# Designing a helical minibinder against a PrcB family protein

The target is a protease complex subunit of the PrcB family from Alkaliphilus, possibly just one domain of it.

Target sequence: MNILLDSSNEIMEDVSFQVLKLSDNKIKIMVHWNQTPSTGYKIKIEEVKFEENKIKVLYKKYKPREDSINCQVISRPVDIWEGMVEGEYDEYYVALVDQ

The starting design was a 94-residue minibinder: NEIEKVLEEFVKAVKKYLPGIDDEDLEQQTETFKFYLEALQSKEAINIVKELIEEIKEEAPKLKTYKEKEEVIYKIIQEAKNKLFALLDEKQRQ

In silico complex, binder last:
């Protein structure tokens, strides 16, 4: 199970991903919001869907709460999903989907 | 193991100077470092987190207010995350 590619039809310039293989059928996926102006921004993986050899990672971005006090530190928010890989394909392709 | 030990030291160092830190935020920072340490499986990655811990211990006591400590600690954390991101990105391109 190897190399993952984004679909060109999904706009991902400010969000990226990295994958960690834990075992033959278990992985972690980390999504990054590449640069935010402060702390308090969040990104969440809402769902991970397996459609044949495609892994669809549905994520949502959140701005800081209006009443929060945040540090003015350029940040890279992340979220991590861990789960079992569905199917027995040699290669999987990741598609990031903004909700 | 060595990953668990360094992450425990990271949490301890952060809580010492930021006792009011949001537990969920600290957990997310810790899980992010764990991801990188597990993915890289290298002494270089471990040393980046050790240096982060030492920098917190060196810089936080110099500051007078909780807000100043918070800002410097989050900056140090983000710098370490950027180093680990770059290191993993480089490894996966090879």
């Amino acid at each position: 199970m190897n190399i993952l590619l984004d679909s060109s039809n999904e706009i991902m310039e400010d969000v990226s991903f990295q994958v960690l293989k834990l075992s033959d059928n278990k992985i972690k996926i980390m999504v990054h919001w590449n640069q935010t102006p402060s702390t308090g921004y969040k990104i969440k993986i809402e769902e991970v869907k397996f459609e044949e050899n495609k892994i669809k990672v549905l994520y949502k971005k959140y701005k800081p709460r209006e009443d929060s006090i945040n540090c003015q530190v350029i940040s890279r928010p992340v979220d991590i999903w861990e789960g079992m890989v569905e199917g027995e394909y040699d290669e999987y392709y990741v598609a990031l989907v903004d909700q | 193991n060595e990953i668990e030990k360094v992450l425990e030291e990271f949490v301890k160092a952060v809580k010492k100077y930021l006792p009011g830190i949001d537990d969920e935020d600290l957990e997310q920072q810790t899980e992010t470092f764990k991801f990188y340490l597990e993915a890289l499986q290298s002494k270089e990655a471990i040393n980046i987190v050790k240096e982060l811990i030492e920098e917190i211990k060196e810089e936080a006591p110099k500051l007078k207010t909780y807000k100043e400590k918070e800002e410097v600690i989050y900056k140090i954390i983000q710098e370490a995350k950027n180093k680990l991101f770059a290191l993993l990105d480089e490894k996966q391109r090879q």

The site combined a strand surface, including target Gln18, Leu20, Lys28, Met30, His32, Val78 and Ile80, with loops carrying Thr39, Cys71, Val73, Ser75 and Arg76. The binder met it with helices 2 and 4.

All structures and binding effects here were predicted by computation, not measured in experiments. Each mutant was built on and compared with the best design so far, the incumbent.

## F35Y, Y36K and K75V

Binder Phe35 lay against target Gln18, Val19, Leu20, Lys28, Met30 and Ile80, while binder Tyr36 touched target Met30 and binder Lys75 touched target Val73. The predicted effect was strongly negative, and the mutant could not be placed reliably on the target. A hydroxyl or a charge may have been unwelcome near the hydrophobic patch, but no single mutation could be blamed.

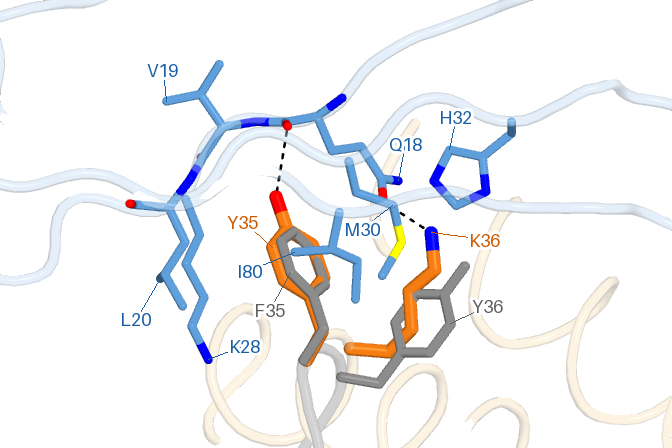
F35Y and Y36K near target Leu20, Met30 and Ile80, with old side chains gray, new ones orange and target residues blue. In every panel, a dashed line is a polar contact in that particular model; the text goes by what most predictions agree on, which may be fewer bonds.

## Q78E

On helix 4, binder Gln78 rested on target Ser75 and hydrogen-bonded to the Arg76 backbone. Glutamate was computed to be favorable, and this mutant became the incumbent. It kept both contacts, and binder Lys81 gained its own hydrogen bond to that backbone. The new negative charge may have helped position Lys81.

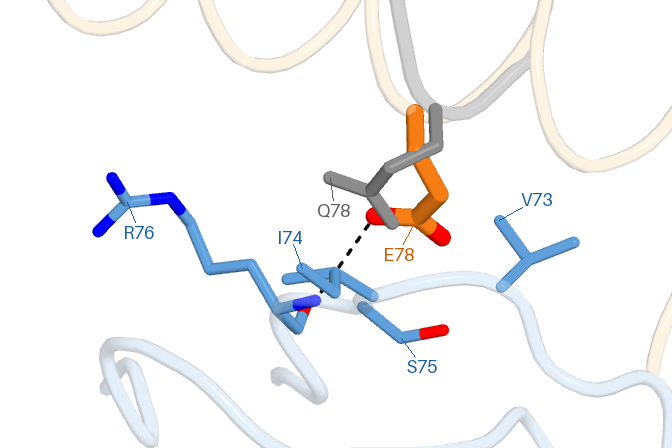
Q78E beside target Val73, Ile74, Ser75 and Arg76.

## E78D

This mutation shortened the binder glutamate that reached target Ser75 and the Arg76 backbone. It had a large negative predicted effect. Aspartate formed a salt bridge with Arg76, and binder Glu71 picked up target Val73, but both original contacts were lost. Reach apparently mattered more than charge pairing.

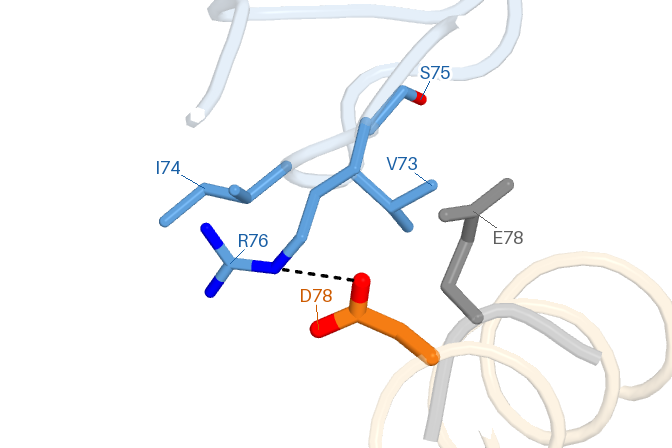
E78D with the target loop from Val73 to Arg76.

## Y36F, K75Q and F85Q

In the incumbent, binder Tyr36 touched target Met30 and hydrogen-bonded to Gln18. Binder Lys75 lay on target Val73, and binder Phe85 on target Gln18, His32 and Arg76. Together the mutations were computed to be neutral and were not kept.

Phe36 and Gln75 preserved the packing, while Gln85 retained only Arg76, now with a hydrogen bond. Binder Gln92 gained a bond to target Gln18, so new polar contacts may have offset the losses.

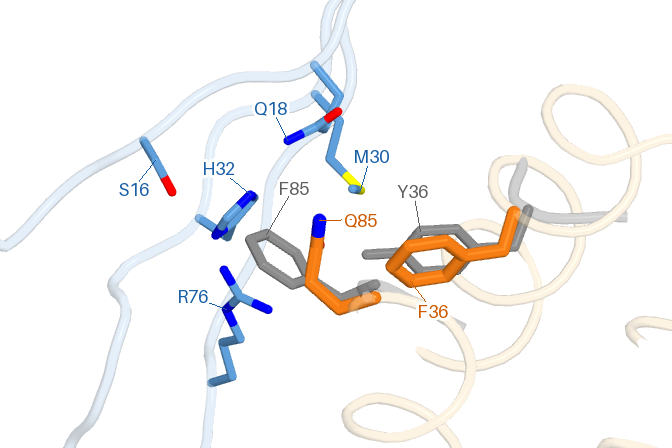
F85Q and Y36F near target Gln18, Met30, His32 and Arg76.

## E24Q

Binder Glu24, on helix 2, only grazed target Lys44. Removing its charge made essentially no predicted difference, and the incumbent stayed. Gln24 had no lasting target contact, as might be expected at the rim.

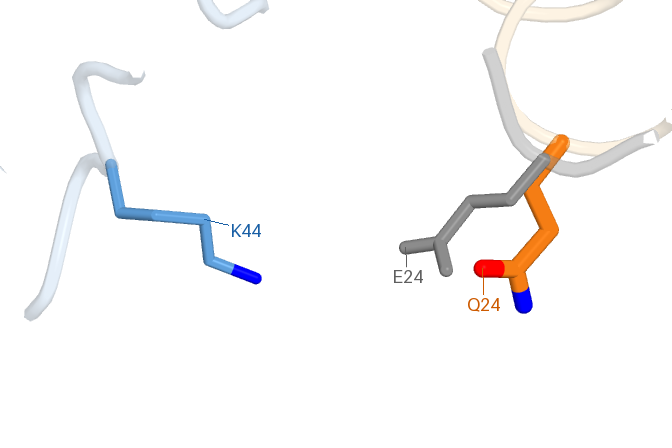
E24Q and target Lys44.

## F35M

Here binder Phe35, spread across the target's strands, was changed alone. Methionine was computed to be highly unfavorable. It held target Lys28, Met30 and Ile80 but gave up Gln18, Val19 and Leu20, although binder Ala39 now packed against Leu20. A flexible chain probably could not cover the patch as a broad ring did.

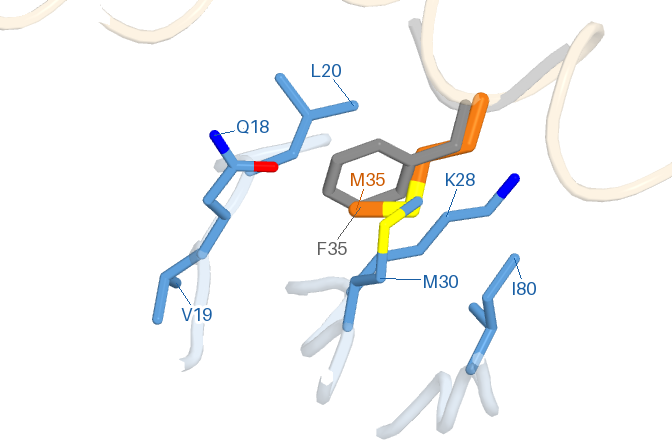
F35M against target Gln18, Val19, Leu20, Lys28, Met30 and Ile80.

## E24D, A39E and E71A

All three binder residues made only glancing contacts: Glu24 with target Lys44, Ala39 with Leu20, and Glu71 with Cys71 and Val73. The predicted effect was sharply negative. Asp24 had no stable partner, Ala71 remained marginal, and Glu39 pressed on target Leu20. A carboxylate against leucine was a plausible cost, though it was never tested alone.

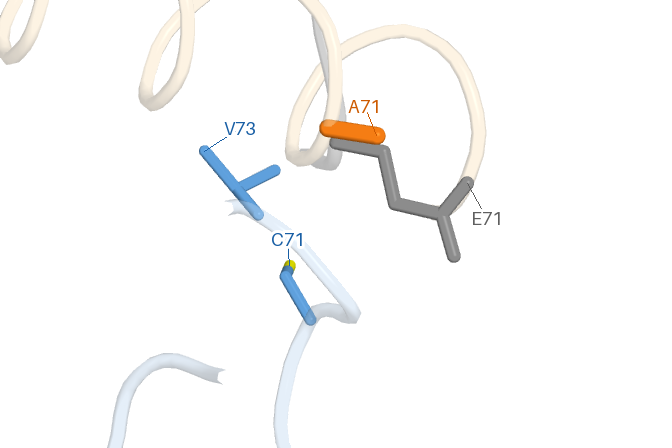
E71A near target Cys71 and Val73.

## Y74R, E78T and L88A

Along helix 4, binder Tyr74 met target Thr39, Glu78 held target Ser75 and the Arg76 backbone, and Leu88 met target Gln18. This combination was computed to be very unfavorable. Arg74 kept Thr39 and added Cys71, but Thr78 and Ala88 hardly reached the target. Losing the backbone bond at 78 likely contributed, as with aspartate.

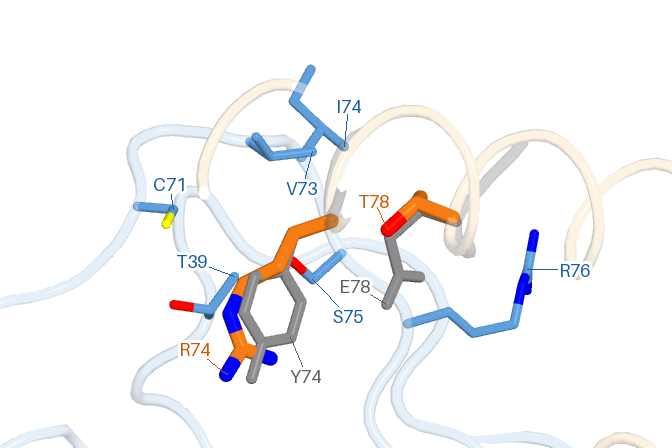
E78T and Y74R near target Thr39, Cys71, Val73, Ser75 and Arg76.

## F35I, Y36F and K75Y

These mutations replaced binder Phe35 on the strand patch, Tyr36 by target Gln18 and Met30, and Lys75 on target Val73. A large negative effect was predicted. Ile35 kept only Ile80, Phe36 kept Met30, and Tyr75 merely brushed Val73. Binder Tyr74 and Leu88 gained packing, but the salt bridge from binder Glu38 to target Lys28 disappeared. Poor coverage by isoleucine was a likely contributor.

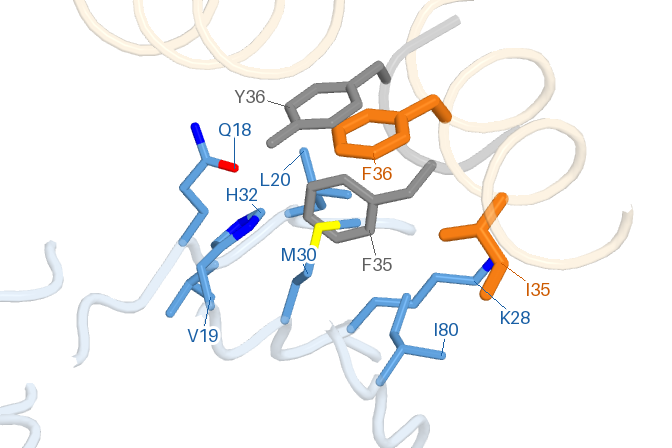
F35I and Y36F near target Gln18, Leu20, Lys28, Met30 and Ile80.

## E24D, Q28N and Y36L

On helix 2, binder Glu24 skimmed target Lys44, Gln28 hydrogen-bonded to the target Val78 backbone, and Tyr36 contacted target Gln18 and Met30. The predicted effect was positive, and all three mutations were carried forward.

Asn28 kept the backbone bond, Asp24 made no consistent contact, and Leu36 only just reached Met30. Binder Phe85 now packed on Met30, while binder Phe35 lost Val19. The smaller leucine may have made room for Phe85, but the credit belonged to the set.

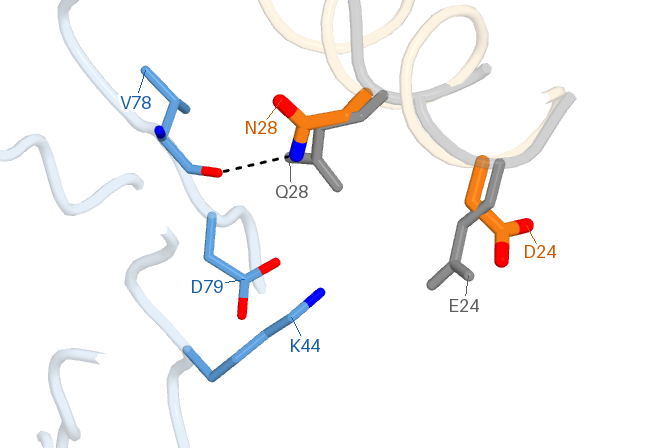
Q28N and E24D with target Lys44, Val78 and Asp79.

## F35H, E70L and D89E

Binder Phe35 now covered target Gln18, Leu20, Lys28, Met30 and Ile80. Binder Glu70 lay on target Cys71, and binder Asp89 grazed target Gln18. The mutant was computed to be unfavorable. His35 lost Gln18 and Leu20, Leu70 kept Cys71, and Glu89 had no persistent contact. A smaller, more polar ring probably suited the patch less well.

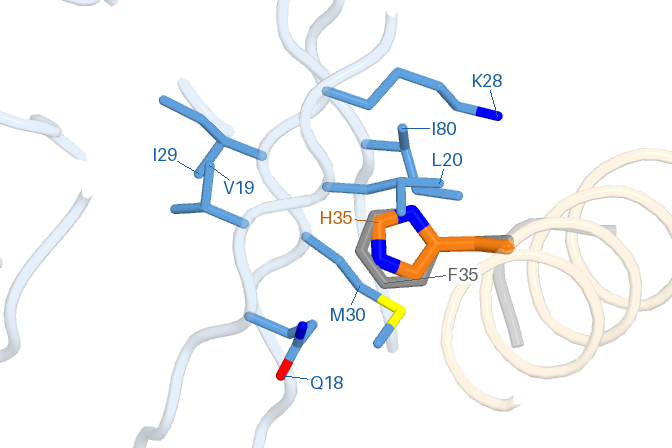
F35H near target Gln18, Leu20, Lys28, Met30 and Ile80.

## D25Y

Binder Asp25 made slight contact with target Lys42. With tyrosine, the predicted effect was negligible, and the incumbent stood. The ring found no steady partner, so its bulk seemed to go unused, although binder Tyr74 gained contact with target Cys71.

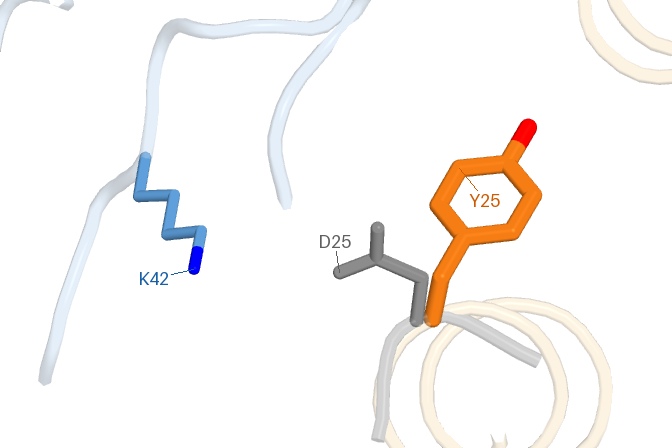
D25Y and target Lys42.

## N28F

Binder Asn28 supplied the hydrogen bond to the target Val78 backbone. Phenylalanine there was computed to be strongly unfavorable. It lost that bond and only grazed target Asp79. The exposed backbone evidently needed a polar partner, which both glutamine and asparagine had provided.

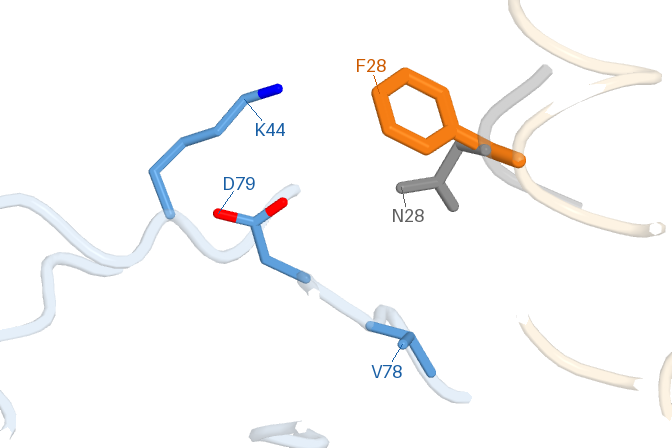
N28F near target Lys44, Val78 and Asp79.

## Q92N

Near the end of helix 4, binder Gln92 hydrogen-bonded to target Gln18. Shortening it was computed to be neutral, and the mutation was dropped. Asn92 made the same bond, suggesting that either amide could reach.

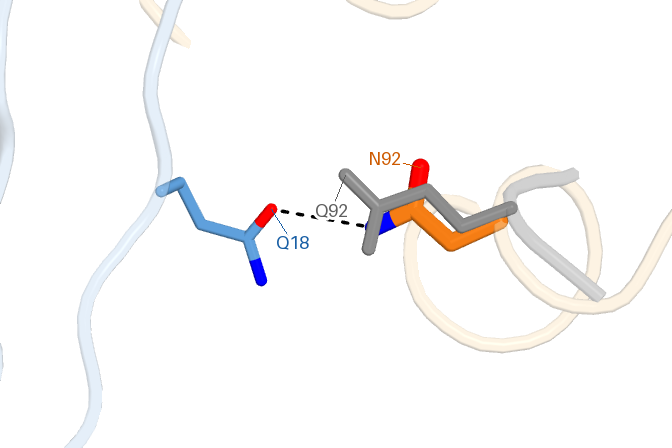
Q92N and target Gln18.

## E31Q

Binder Glu31 sat at the edge of target Ile80. The predicted effect of glutamine was about nil, so the incumbent remained. Gln31 touched target Lys28 and Ile80 only lightly, and the charge seemed dispensable.

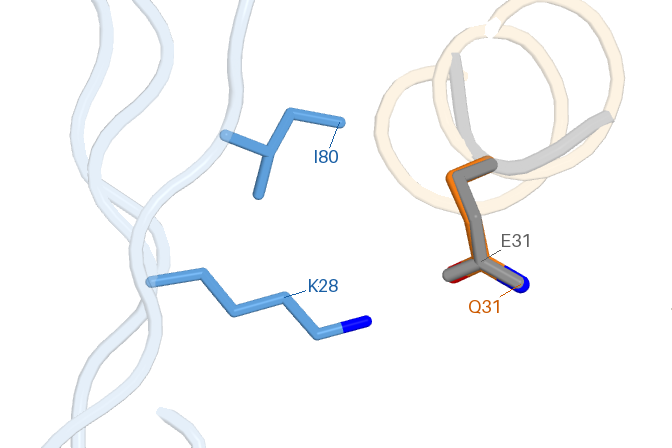
E31Q beside target Lys28 and Ile80.

## E38N, E78D and F85H

Binder Glu38 formed the salt bridge with target Lys28. Binder Glu78 held target Val73, Ser75 and the Arg76 backbone, and binder Phe85 covered target Met30, His32, Arg76 and Val78. The predicted effect was heavily negative. Asn38 lost its bridge, Asp78 traded its contacts for a bridge to Arg76, and His85 kept only His32. E78D alone had been costly earlier, so the other two mutations could not be judged.

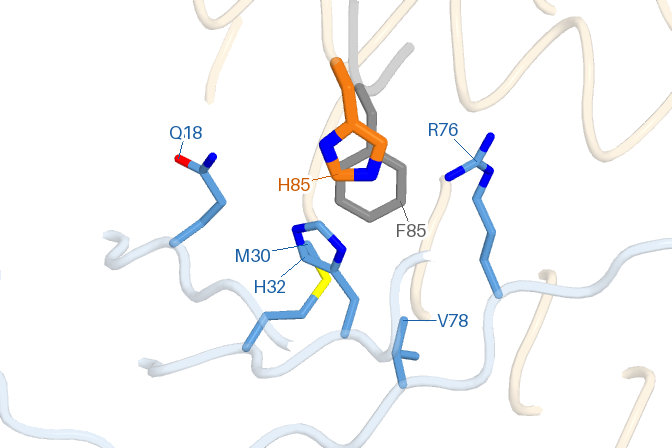
F85H near target Gln18, Met30, His32, Arg76 and Val78.

## E31T, L36K and D89L

Binder Glu31, Leu36 and Asp89 lightly touched target Ile80, Met30 and Gln18, respectively. Changing all three was computed to be very unfavorable. The replacements were also peripheral, but binder Phe85 lost target Met30 and binder Lys81 lost its bond to the target Arg76 backbone. Lysine beside Met30 was a suspect, having also appeared in the first mutant, though never alone.

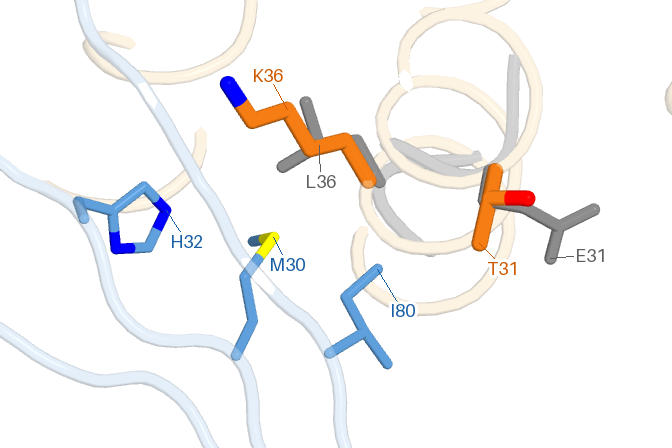
L36K and E31T near target Met30, His32 and Ile80.

## E78D on the current incumbent

Binder Glu78, contacting target Val73, Ser75 and the Arg76 backbone, was again shortened by itself. The predicted effect was strongly negative. This time aspartate formed no salt bridge and only skimmed Ile74, Ser75 and Arg76. With or without the bridge, it appeared too short for the backbone bond.

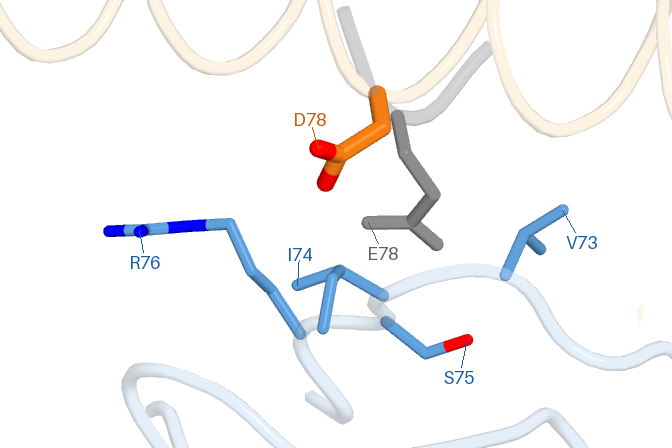
E78D beside target Val73, Ile74, Ser75 and Arg76.

## The resulting design and what the target wants

The best design carried E24D, Q28N, Y36L and Q78E. It was computed to be far more favorable than the start, with a confidently modelled interface.

Final sequence: NEIEKVLEEFVKAVKKYLPGIDDDDLENQTETFKFLLEALQSKEAINIVKELIEEIKEEAPKLKTYKEKEEVIYKIIEEAKNKLFALLDEKQRQ

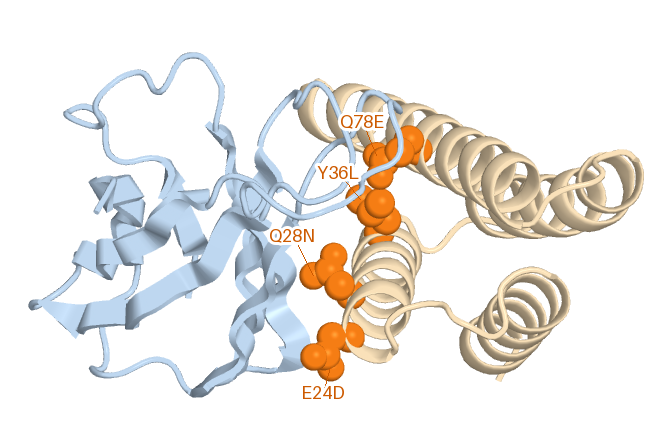
The final complex, with the target pale blue, the binder pale orange and side chains that differ from the start as orange spheres.

The predictions favored phenylalanine at binder position 35, covering the patch around target Leu20, Met30 and Ile80. They also favored two polar anchors to the target backbone: an amide at 28 for Val78, and glutamate at 78 for Arg76, supported by binder Lys81. Binder Phe85 packed between target Met30 and Arg76, and binder Glu38 paired with target Lys28, though neither was tested alone. Binder positions 24, 25, 31 and 92 tolerated the single mutations tried.

The predictions argued against replacing the ring at 35, shortening the side chain at 78, or putting a bulky nonpolar residue at 28. Less certainly, they also disfavored new charges at binder positions 36 and 39, beside the hydrophobic patch.